The target is a Rieske (2Fe-2S) protein from Hyphomicrobiaceae.

Target sequence: MADSKELHAGALEALPIGAVKTFTSGRREIGVLRLKDGSVHAFRNHCPHKGAPMCAGKLTGTMLPSAPGTLEYGLDGLVLRCPWHGYEFDVRTGRRPFTDSAMSMRVYPVAIRDGEVYVDLSPRKSSNGAKS

Starting minibinder sequence: MSKKIVSLAGGFQANGIPPHLKAPNEAQRREAAEIIEKYIEKTGLYHSVNELRDLLEENPKKPSKKVKKKALKLQKKISKKITKELEKNGFKVQ

Predicted starting complex, target first:
């Protein structure tokens, strides 16, 4: 029997914009959220820094690159901020905004089929800096 | 070995790391970033960085002049502490 690499995360209509729903698949906890543009994103409930529950994080924005003596805010509603130490991750890519840090939040491909949300939990192909 | 140099620009993200660390090479920029990350975690300075981000979030499109002024004062306070820590670790901060 083929091993399941896919999580059924329920109906798209049941996924509130801005809220994070948490699902369990084996030993992994998966967060699923819907952005203001309607797109759905999935991530591991595990901050790469110290393992904080990212599902308890704040969906917010970040400070943009700016000249000295200035401050700019952007990416509102696209950045998930870790509840423990405030690490920020773009929910679309798992990368830290405006940095090439190797520290990233694990994200998973999402498919919508017949109004239902599915998350692809298959192992990601390694490039550089892949874990395990 | 070249002198270690880094510049801090505006804005902070991700637990207080300035998004605009500039250095002559990537290795020095990464070293500075790691120093800042460890310092912010050890000292609890990430609370101040989160406060700064929250001040700007209140008006995400167009923060008021009053809010921006308060945020800049807080940013300078945070940057001063980070600068001292970087200097302890052999960086010239420009």
């Amino acid at each position: 029997m083929a091993d399941s690499k896919e999580l059924h995360a329920g109906a798209l209509e049941a996924l509130p914009i801005g809220a994070v729903k948490t699902f369990t698949s084996g030993r992994r906890e998966i967060g699923v959220l819907r952005l203001k543009d309607g797109s759905v994103h999935a991530f591991r409930n595990h901050c790469p820094h110290k393992g904080a529950p990212m599902c308890a994080g704040k969906l917010t924005g970040t400070m943009l690159p700016s000249a000295p003596g200035t401050l700019e805010y952007g990416l509102d509603g696209l950045v998930l901020r870790c509840p423990w130490h405030g690490y920020e991750f773009d929910v679309r890519t798992g990368r830290r905004p405006f940095t090439d840090s190797a520290m990233s939040m694990r994200v998973y491909p999402v498919a919508i089929r017949d109004g239902e949300v599915y998350v692809d939990l298959s192992p990601r192909k390694s490039s550089n800096g892949a874990k395990s | 070995m070249s002198k270690k140099i880094v510049s801090l620009a505006g804005g902070f993200q991700a637990n207080g790391i300035p998004p605009h660390l500039k250095a002559p090479n990537e290795a020095q920029r990464r070293e500075a970033a790691e120093i800042i990350e460890k310092y912010i975690e050890k000292t609890g300075l990430y609370h101040s960085v989160n406060e700064l981000r929250d001040l700007l979030e209140e008006n995400p499109k167009k923060p008021s002049k009053k809010v921006k002024k308060k945020a800049l004062k807080l940013q300078k306070k945070i940057s001063k502490k980070i600068t001292k820590e970087l200097e302890k670790n052999g960086f010239k901060v420009q």

All structures here are computed rather than measured, as is every judgment of whether an edit strengthens, weakens or preserves binding.

## Candidate 1

Under p.Phe12Ile/p.Arg53Gln/p.Glu57Gln, the interface is predicted to be neither stronger nor weaker. Binder Ile12 only grazes target Met63, against which the phenylalanine rests. In the binder's second helix, Arg53 and Glu57 give up salt bridges to target Glu88 and Lys58, but also escape the like charges of Arg81 and Asp76. The glutamines hydrogen-bond to all four target residues, which may offset the losses. The starting design remains the running best.

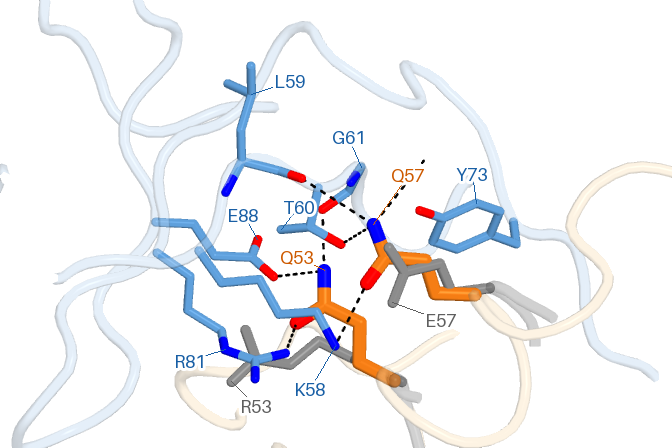
The p.Arg53Gln/p.Glu57Gln edits near target Lys58, Thr60, Arg81 and Glu88, with old side chains gray, new ones orange and target residues blue. Each close-up shows one of several predicted models, with close polar atoms joined by dashes; only those that persist from model to model count as bonds in the text.

## Candidate 2

The edit p.Pro60Tyr gives what is probably, by computation, a much better binder. In the second helix, the proline contacts only target Tyr73, whereas the tyrosine lies against both Tyr73 and Asp76. Its larger ring plausibly covers more of this surface, outweighing contacts lost elsewhere, including binder Arg30's salt bridge to target Asp100. This candidate becomes the running best.

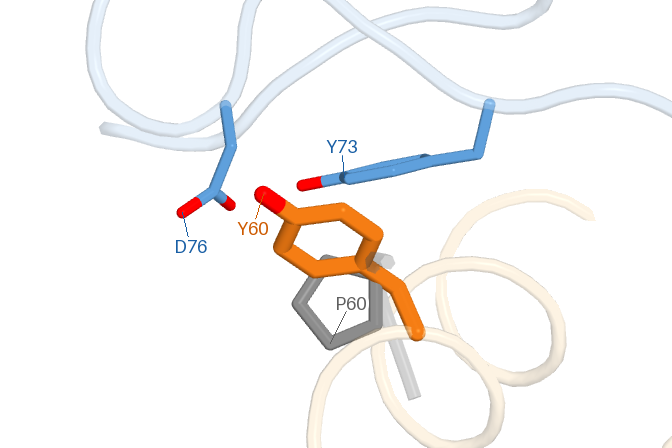
The p.Pro60Tyr edit beside target Tyr73 and Asp76.

## Candidate 3

Should p.Leu72Val be made, recognition of the target is expected to continue essentially unaltered. Leu72, in the binder's third helix, rests on target Leu71, which the shorter valine scarcely reaches. That hydrophobic contact appears to contribute little, and the edit is not retained.

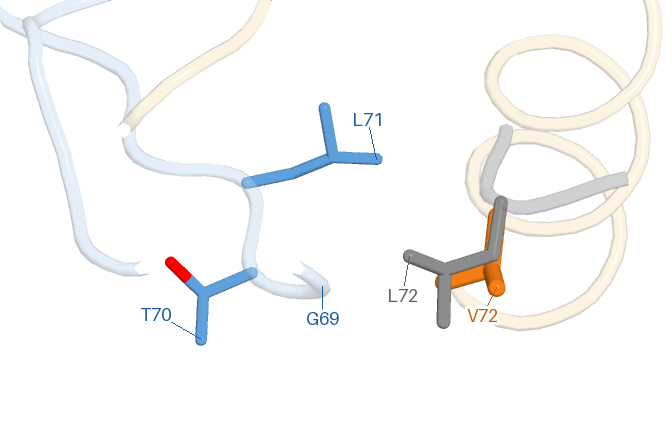
The p.Leu72Val edit near target Gly69, Thr70 and Leu71.

## Candidate 4

The edit p.Ala71Trp may render the binder less potent in predicted binding than the running best. Tryptophan in the third helix turns a glancing contact with target Leu71 into real packing, but binder Tyr60 loses touch with target Asp76. The bulky ring may gain its contact at the expense of the fit nearby. Ala71 stays.

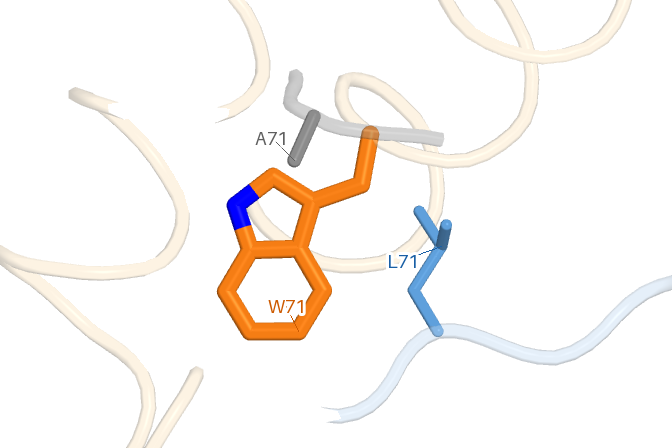
The p.Ala71Trp edit beside target Leu71.

## Candidate 5

Under p.Pro19Ala, the modelled interface becomes stronger. The proline, in a binder loop, has no lasting contact with the target, while alanine settles against target Phe98. Binder Ile17 also reaches Phe98, and binder His20 gains target Leu64. Removing the proline's backbone constraint may let the loop lie closer to these hydrophobic residues. The edit joins the running best.

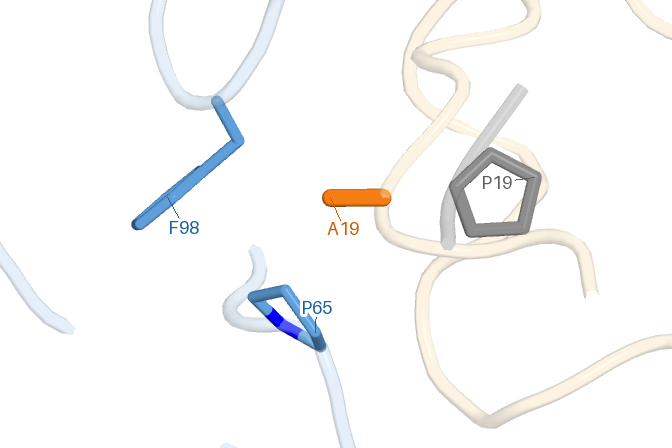
The p.Pro19Ala edit near target Pro65 and Phe98, with the old binder superposed on the new pose.

## Candidate 6

With p.Lys61Ser, the prediction is a much worse binder. Lys61, in the second helix, only brushes target Asp76, and serine makes no persistent contact. Elsewhere, binder His20 loses target Leu64, and binder Gln75 loses a hydrogen bond to the backbone of target Thr70. A positive charge near Asp76 may help, but the local contacts do not explain so large a decline. The edit is discarded.

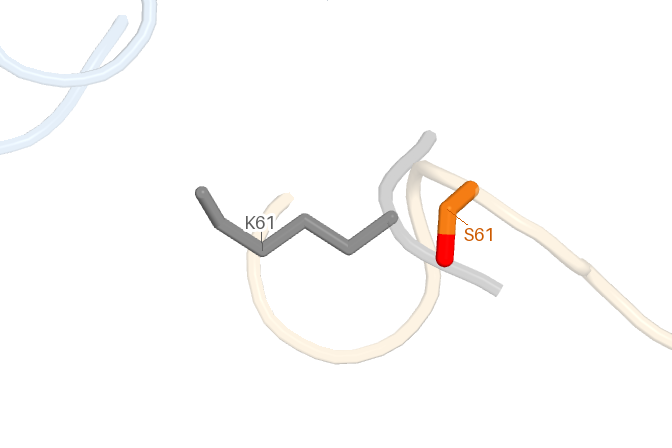
The p.Lys61Ser edit, with the old binder superposed on the new pose and no target residue close enough to draw.

## Candidate 7

Should p.Asn15Gln be made, predicted recognition stays about the same. This binder loop position exchanges a backbone hydrogen bond to target Arg96 for packing against target His85 and Tyr87. The two arrangements seem to be of similar value, and the running best keeps Asn15.

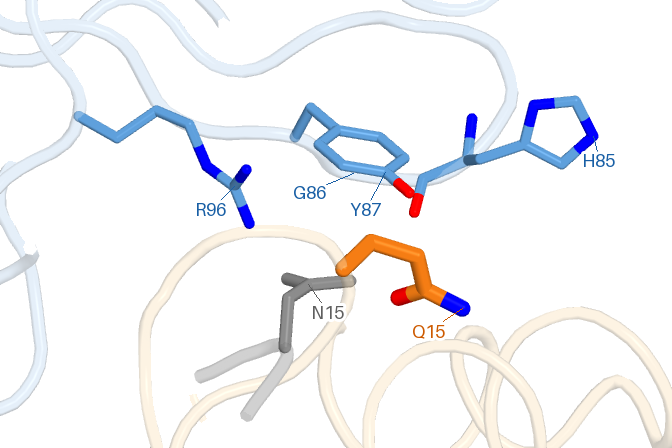
The p.Asn15Gln edit near target His85, Tyr87 and Arg96.

## Candidate 8

The combination p.Tyr46Val/p.Arg53Asp/p.Glu57Ile is expected to leave the binder far less potent. In the second helix, Val46 preserves the contact with target His85. Asp53 pairs with target Arg81 but faces the like charge of Glu88, and lacks the arginine's packing and its hydrogen bond to the Gly86 backbone. Ile57 cannot replace the glutamate's bonds to target Lys58 and Thr60. The weakened polar network is a likely cause, though no edit is isolated, and none is kept.

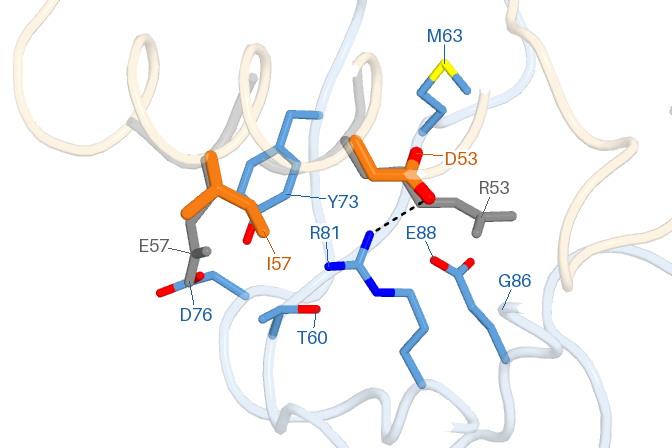
The p.Arg53Asp/p.Glu57Ile edits near target Thr60, Tyr73, Arg81 and Glu88.

## Candidate 9

Under p.Ala9Val/p.Arg53Pro/p.Glu57Arg, the computed interface becomes weaker. Binder Val9, in a loop, merely skims target Ser66. Pro53 lies against target Thr62, Met63 and Tyr73, but forfeits the salt bridge to Glu88 and may strain its helix. Arg57 puts a positive charge beside target Lys58, where the glutamate supplies a negative one. Any of these could contribute, and all three are set aside.

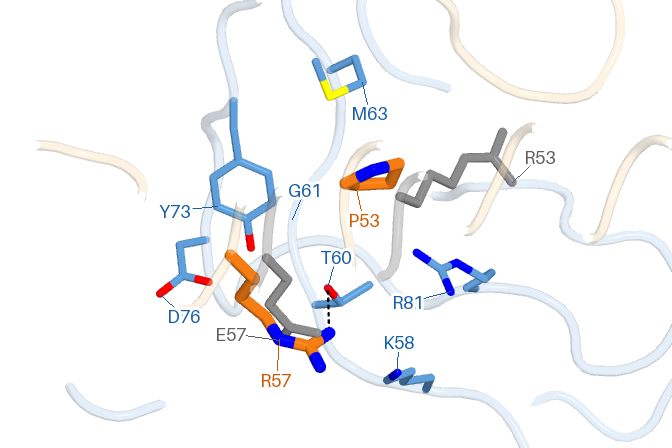
The p.Arg53Pro/p.Glu57Arg edits near target Lys58, Met63, Tyr73 and Arg81.

## Candidate 10

The edit p.Arg53Lys is predicted to be a neutral change. Like arginine, the binder's lysine packs against target Met63, Arg81 and Glu88, hydrogen-bonds to the Gly86 backbone and forms a salt bridge with Glu88. The guanidinium group therefore seems dispensable when another long, polar side chain takes its place. Arg53 remains.

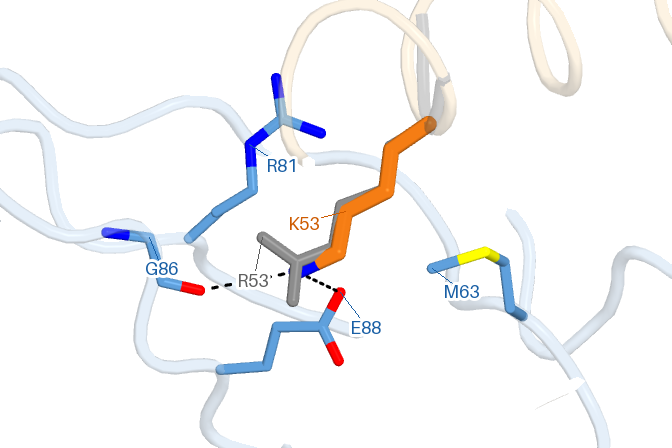
The p.Arg53Lys edit among target Met63, Arg81, Gly86 and Glu88.

## Candidate 11

Should p.Lys61Asp be made, recognition is predicted to deteriorate sharply. Aspartate loses the lysine's faint contact with target Asp76, while binder Asn15, Ile17 and Leu52 lose contacts with target Arg96, Phe98 and Met63, respectively. Since uncharged serine also fares much worse, losing the lysine is a likelier cause than gaining an acid, although the mechanism remains unclear. Lys61 is retained.

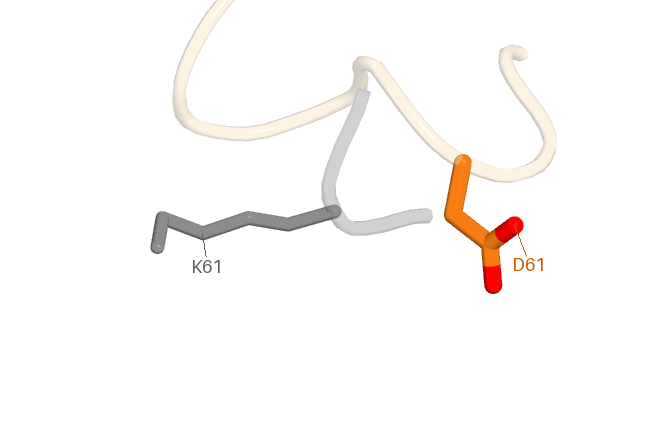
The p.Lys61Asp edit, with the old binder superposed on the new pose and no target residue within drawing range.

## Candidate 12

Together, p.Gly11Phe/p.Ala19Trp/p.Glu37Trp may lower the binder's modelled potency. Gly11 lies lightly along the target loop around Met63 and Ser66, whereas Phe11 finds no stable partner. Trp19 loses target Phe98 and only grazes Thr99. In the first helix, Trp37 keeps the contacts with target Tyr87 but not the salt bridge to Arg96. The binder loop also loses neighbouring contacts, which suggests crowding, though the edits cannot be separated. None is carried forward.

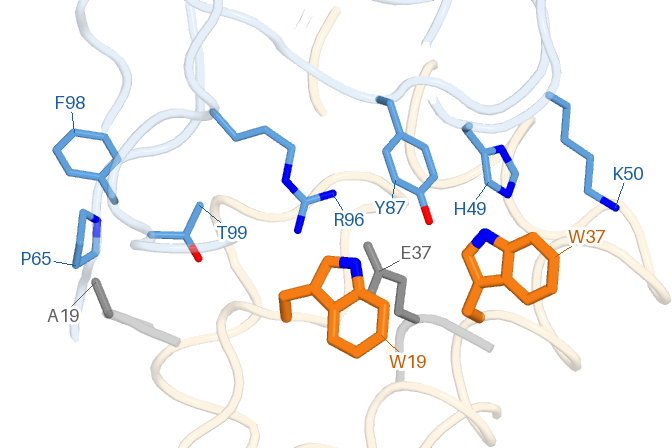
The p.Glu37Trp/p.Ala19Trp edits near target Tyr87, Arg96, Phe98 and Thr99.

## Candidate 13

Under p.Tyr46Arg/p.Asp54Glu/p.Glu57Lys, the interface is expected to become much weaker. Binder Arg46 adds a hydrogen bond to the backbone of target His85. However, Glu54 keeps neither of the aspartate's salt bridges to target Lys58 and Arg81, and Lys57 retains only packing against Tyr73. The pose shifts, and binder Ile17 and Ala19 leave target Phe98. The acidic pair may help hold the second helix in register. The running best is unchanged.

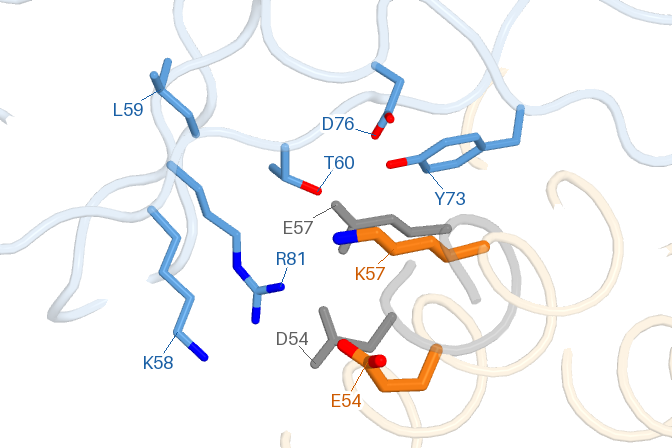
The p.Glu57Lys/p.Asp54Glu edits near target Lys58, Thr60, Tyr73 and Arg81.

## Candidate 14

The loop edits p.Ala9Leu/p.Asn15Gln/p.His20Tyr yield a probably better binder, according to the prediction. Leu9 packs against target Pro68, which alanine hardly reaches. Gln15 hydrogen-bonds to the backbone of target His85, replacing the bond to Arg96. Tyr20 keeps the histidine's contacts with target Leu64 and Pro65, adds Met63 and Phe98, and hydrogen-bonds to the Met63 backbone. Since p.Asn15Gln alone appears neutral, fuller hydrophobic coverage from the other two is a plausible explanation. All three enter the running best.

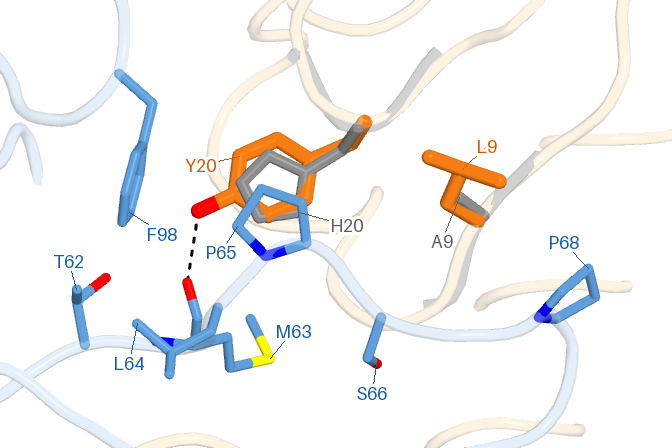
The p.His20Tyr/p.Ala9Leu edits near target Met63, Leu64, Pro65, Pro68 and Phe98.

## Candidate 15

Should p.Gly11Tyr be made, computed recognition deteriorates. The tyrosine makes no lasting target contact, and adjacent Gly10 loses its backbone hydrogen bond to target Ala67. Binder Ile17 and Tyr20 also lose target Phe98 and Leu64, respectively. As the earlier phenylalanine hints, this loop may depend on glycine's small size or backbone freedom. Gly11 stays.

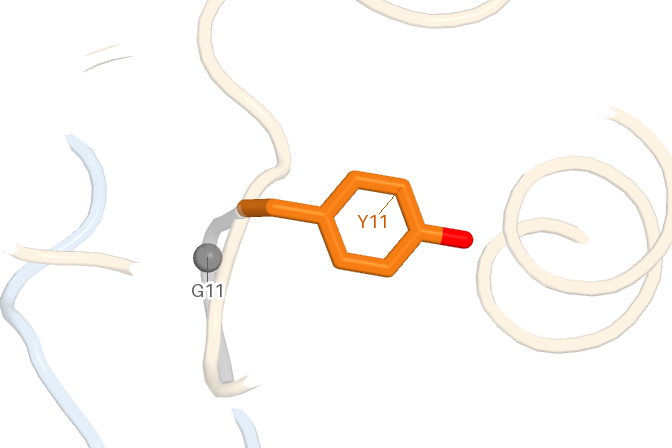
The p.Gly11Tyr edit, with the old binder superposed on the new pose and no target residue near enough to show.

## Candidate 16

The edit p.Gln15Phe is expected to leave the binder about as potent as the running best. Phenylalanine gives up the hydrogen bond to the target His85 backbone and instead rests against His85 and Tyr87. The position appears to accept polar and aromatic side chains alike, and Gln15 is kept.

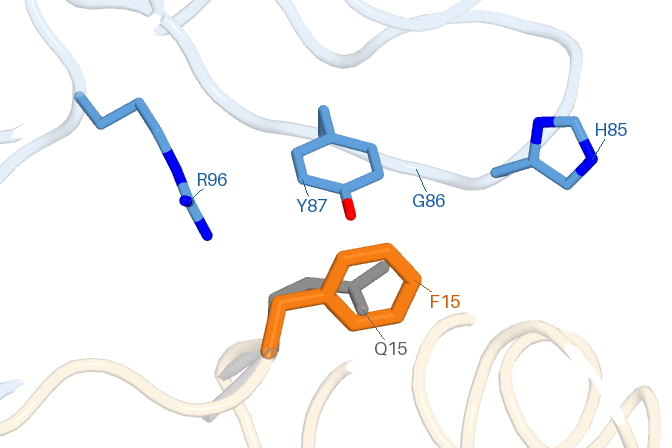
The p.Gln15Phe edit near target His85, Gly86 and Tyr87.

## Candidate 17

Under p.Leu9Ala, the predicted interface becomes weaker. Restoring the binder's original alanine removes the packing against target Pro68 and leaves only a slight touch on Ser66. This reversion isolates position 9 and suggests that leucine accounts for at least part of the gain in candidate 14. Leu9 remains.

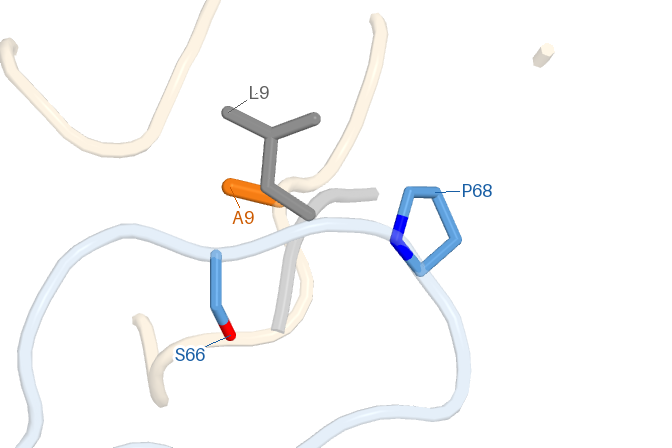
The p.Leu9Ala edit beside target Ser66 and Pro68.

## Candidate 18

The edit p.Tyr60His is probably neutral in its computed effect. The binder's histidine contacts target Tyr73 and Asp76, just as the tyrosine does. An aromatic ring reaching both residues seems to suffice, with no need for the hydroxyl group. The running best keeps Tyr60.

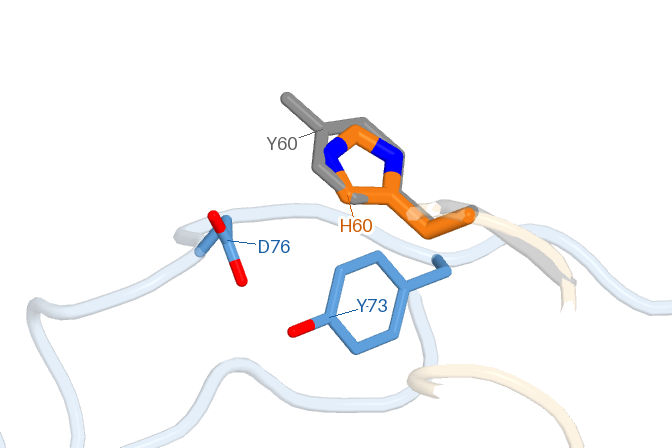
The p.Tyr60His edit beside target Tyr73 and Asp76.

## Candidate 19

Should p.Leu9Pro be made, recognition is expected to deteriorate. Proline only skims target Ser66 and Pro68. Binder Gly10 also loses its backbone bond to target Ala67, and binder Ala19 leaves target Phe98. Like alanine, proline probably lacks the reach to cover Pro68, and it may additionally constrain the loop. The edit is not adopted.

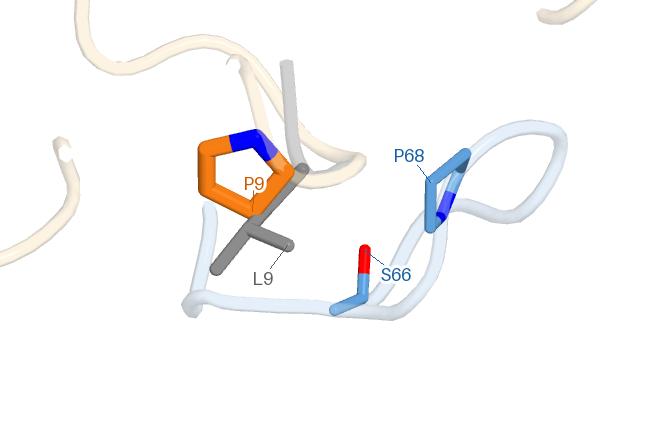
The p.Leu9Pro edit beside target Ser66 and Pro68.

## The final design

The best design overall is candidate 14, which carries p.Ala9Leu/p.Asn15Gln/p.Pro19Ala/p.His20Tyr/p.Pro60Tyr. It is predicted to bind far better than the starting design, and its interface is modelled with confidence.

Final sequence: MSKKIVSLLGGFQAQGIPAYLKAPNEAQRREAAEIIEKYIEKTGLYHSVNELRDLLEENYKKPSKKVKKKALKLQKKISKKITKELEKNGFKVQ

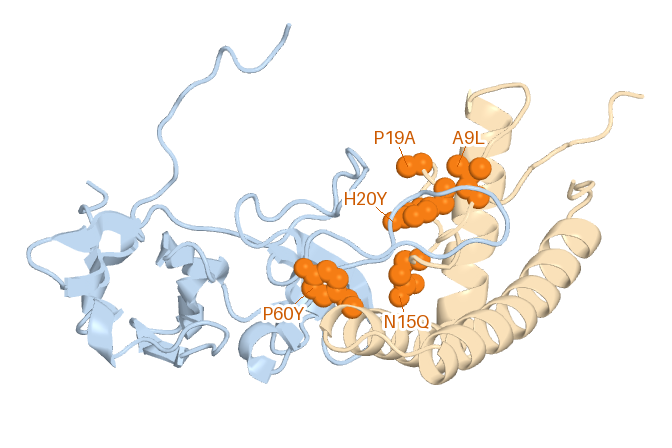
The final complex, with the target pale blue, the binder pale orange and side chains that differ from the start as orange spheres.

The predictions favor a binder loop that closely follows the target's Met63 to Pro68 stretch and covers Phe98. This calls for a hydrophobic side chain with leucine's reach at position 9, backbone hydrogen bonds from Gly10, glycine at 11 and alanine rather than proline at 19. Tyr20 fits well, although its contribution is not isolated, and position 15 is permissive.

In the binder's second helix, the predictions favor an aromatic ring at 60, against target Tyr73 and Asp76, and lysine at 61, for reasons the contacts leave open. Position 53 suits a long side chain able to bond with target Glu88. Asp54 pairs with target Lys58 and Arg81, and position 57 appears to need glutamate or glutamine to engage Lys58 and Thr60. Binder Leu52 and Leu56, which cover target Met63 and Leu71, and Glu37, which bonds to target Tyr87 and Arg96, complete the core of the modelled interface, though their individual importance is untested.

The predictions disfavor bulky rings at binder positions 11 and 71, alanine or proline at 9, and serine or aspartate at 61. Less certainly, because the evidence comes from combined edits, they argue against tryptophan at 19 or 37, aspartate or proline at 53, a longer acid at 54, and basic or purely hydrophobic residues at 57.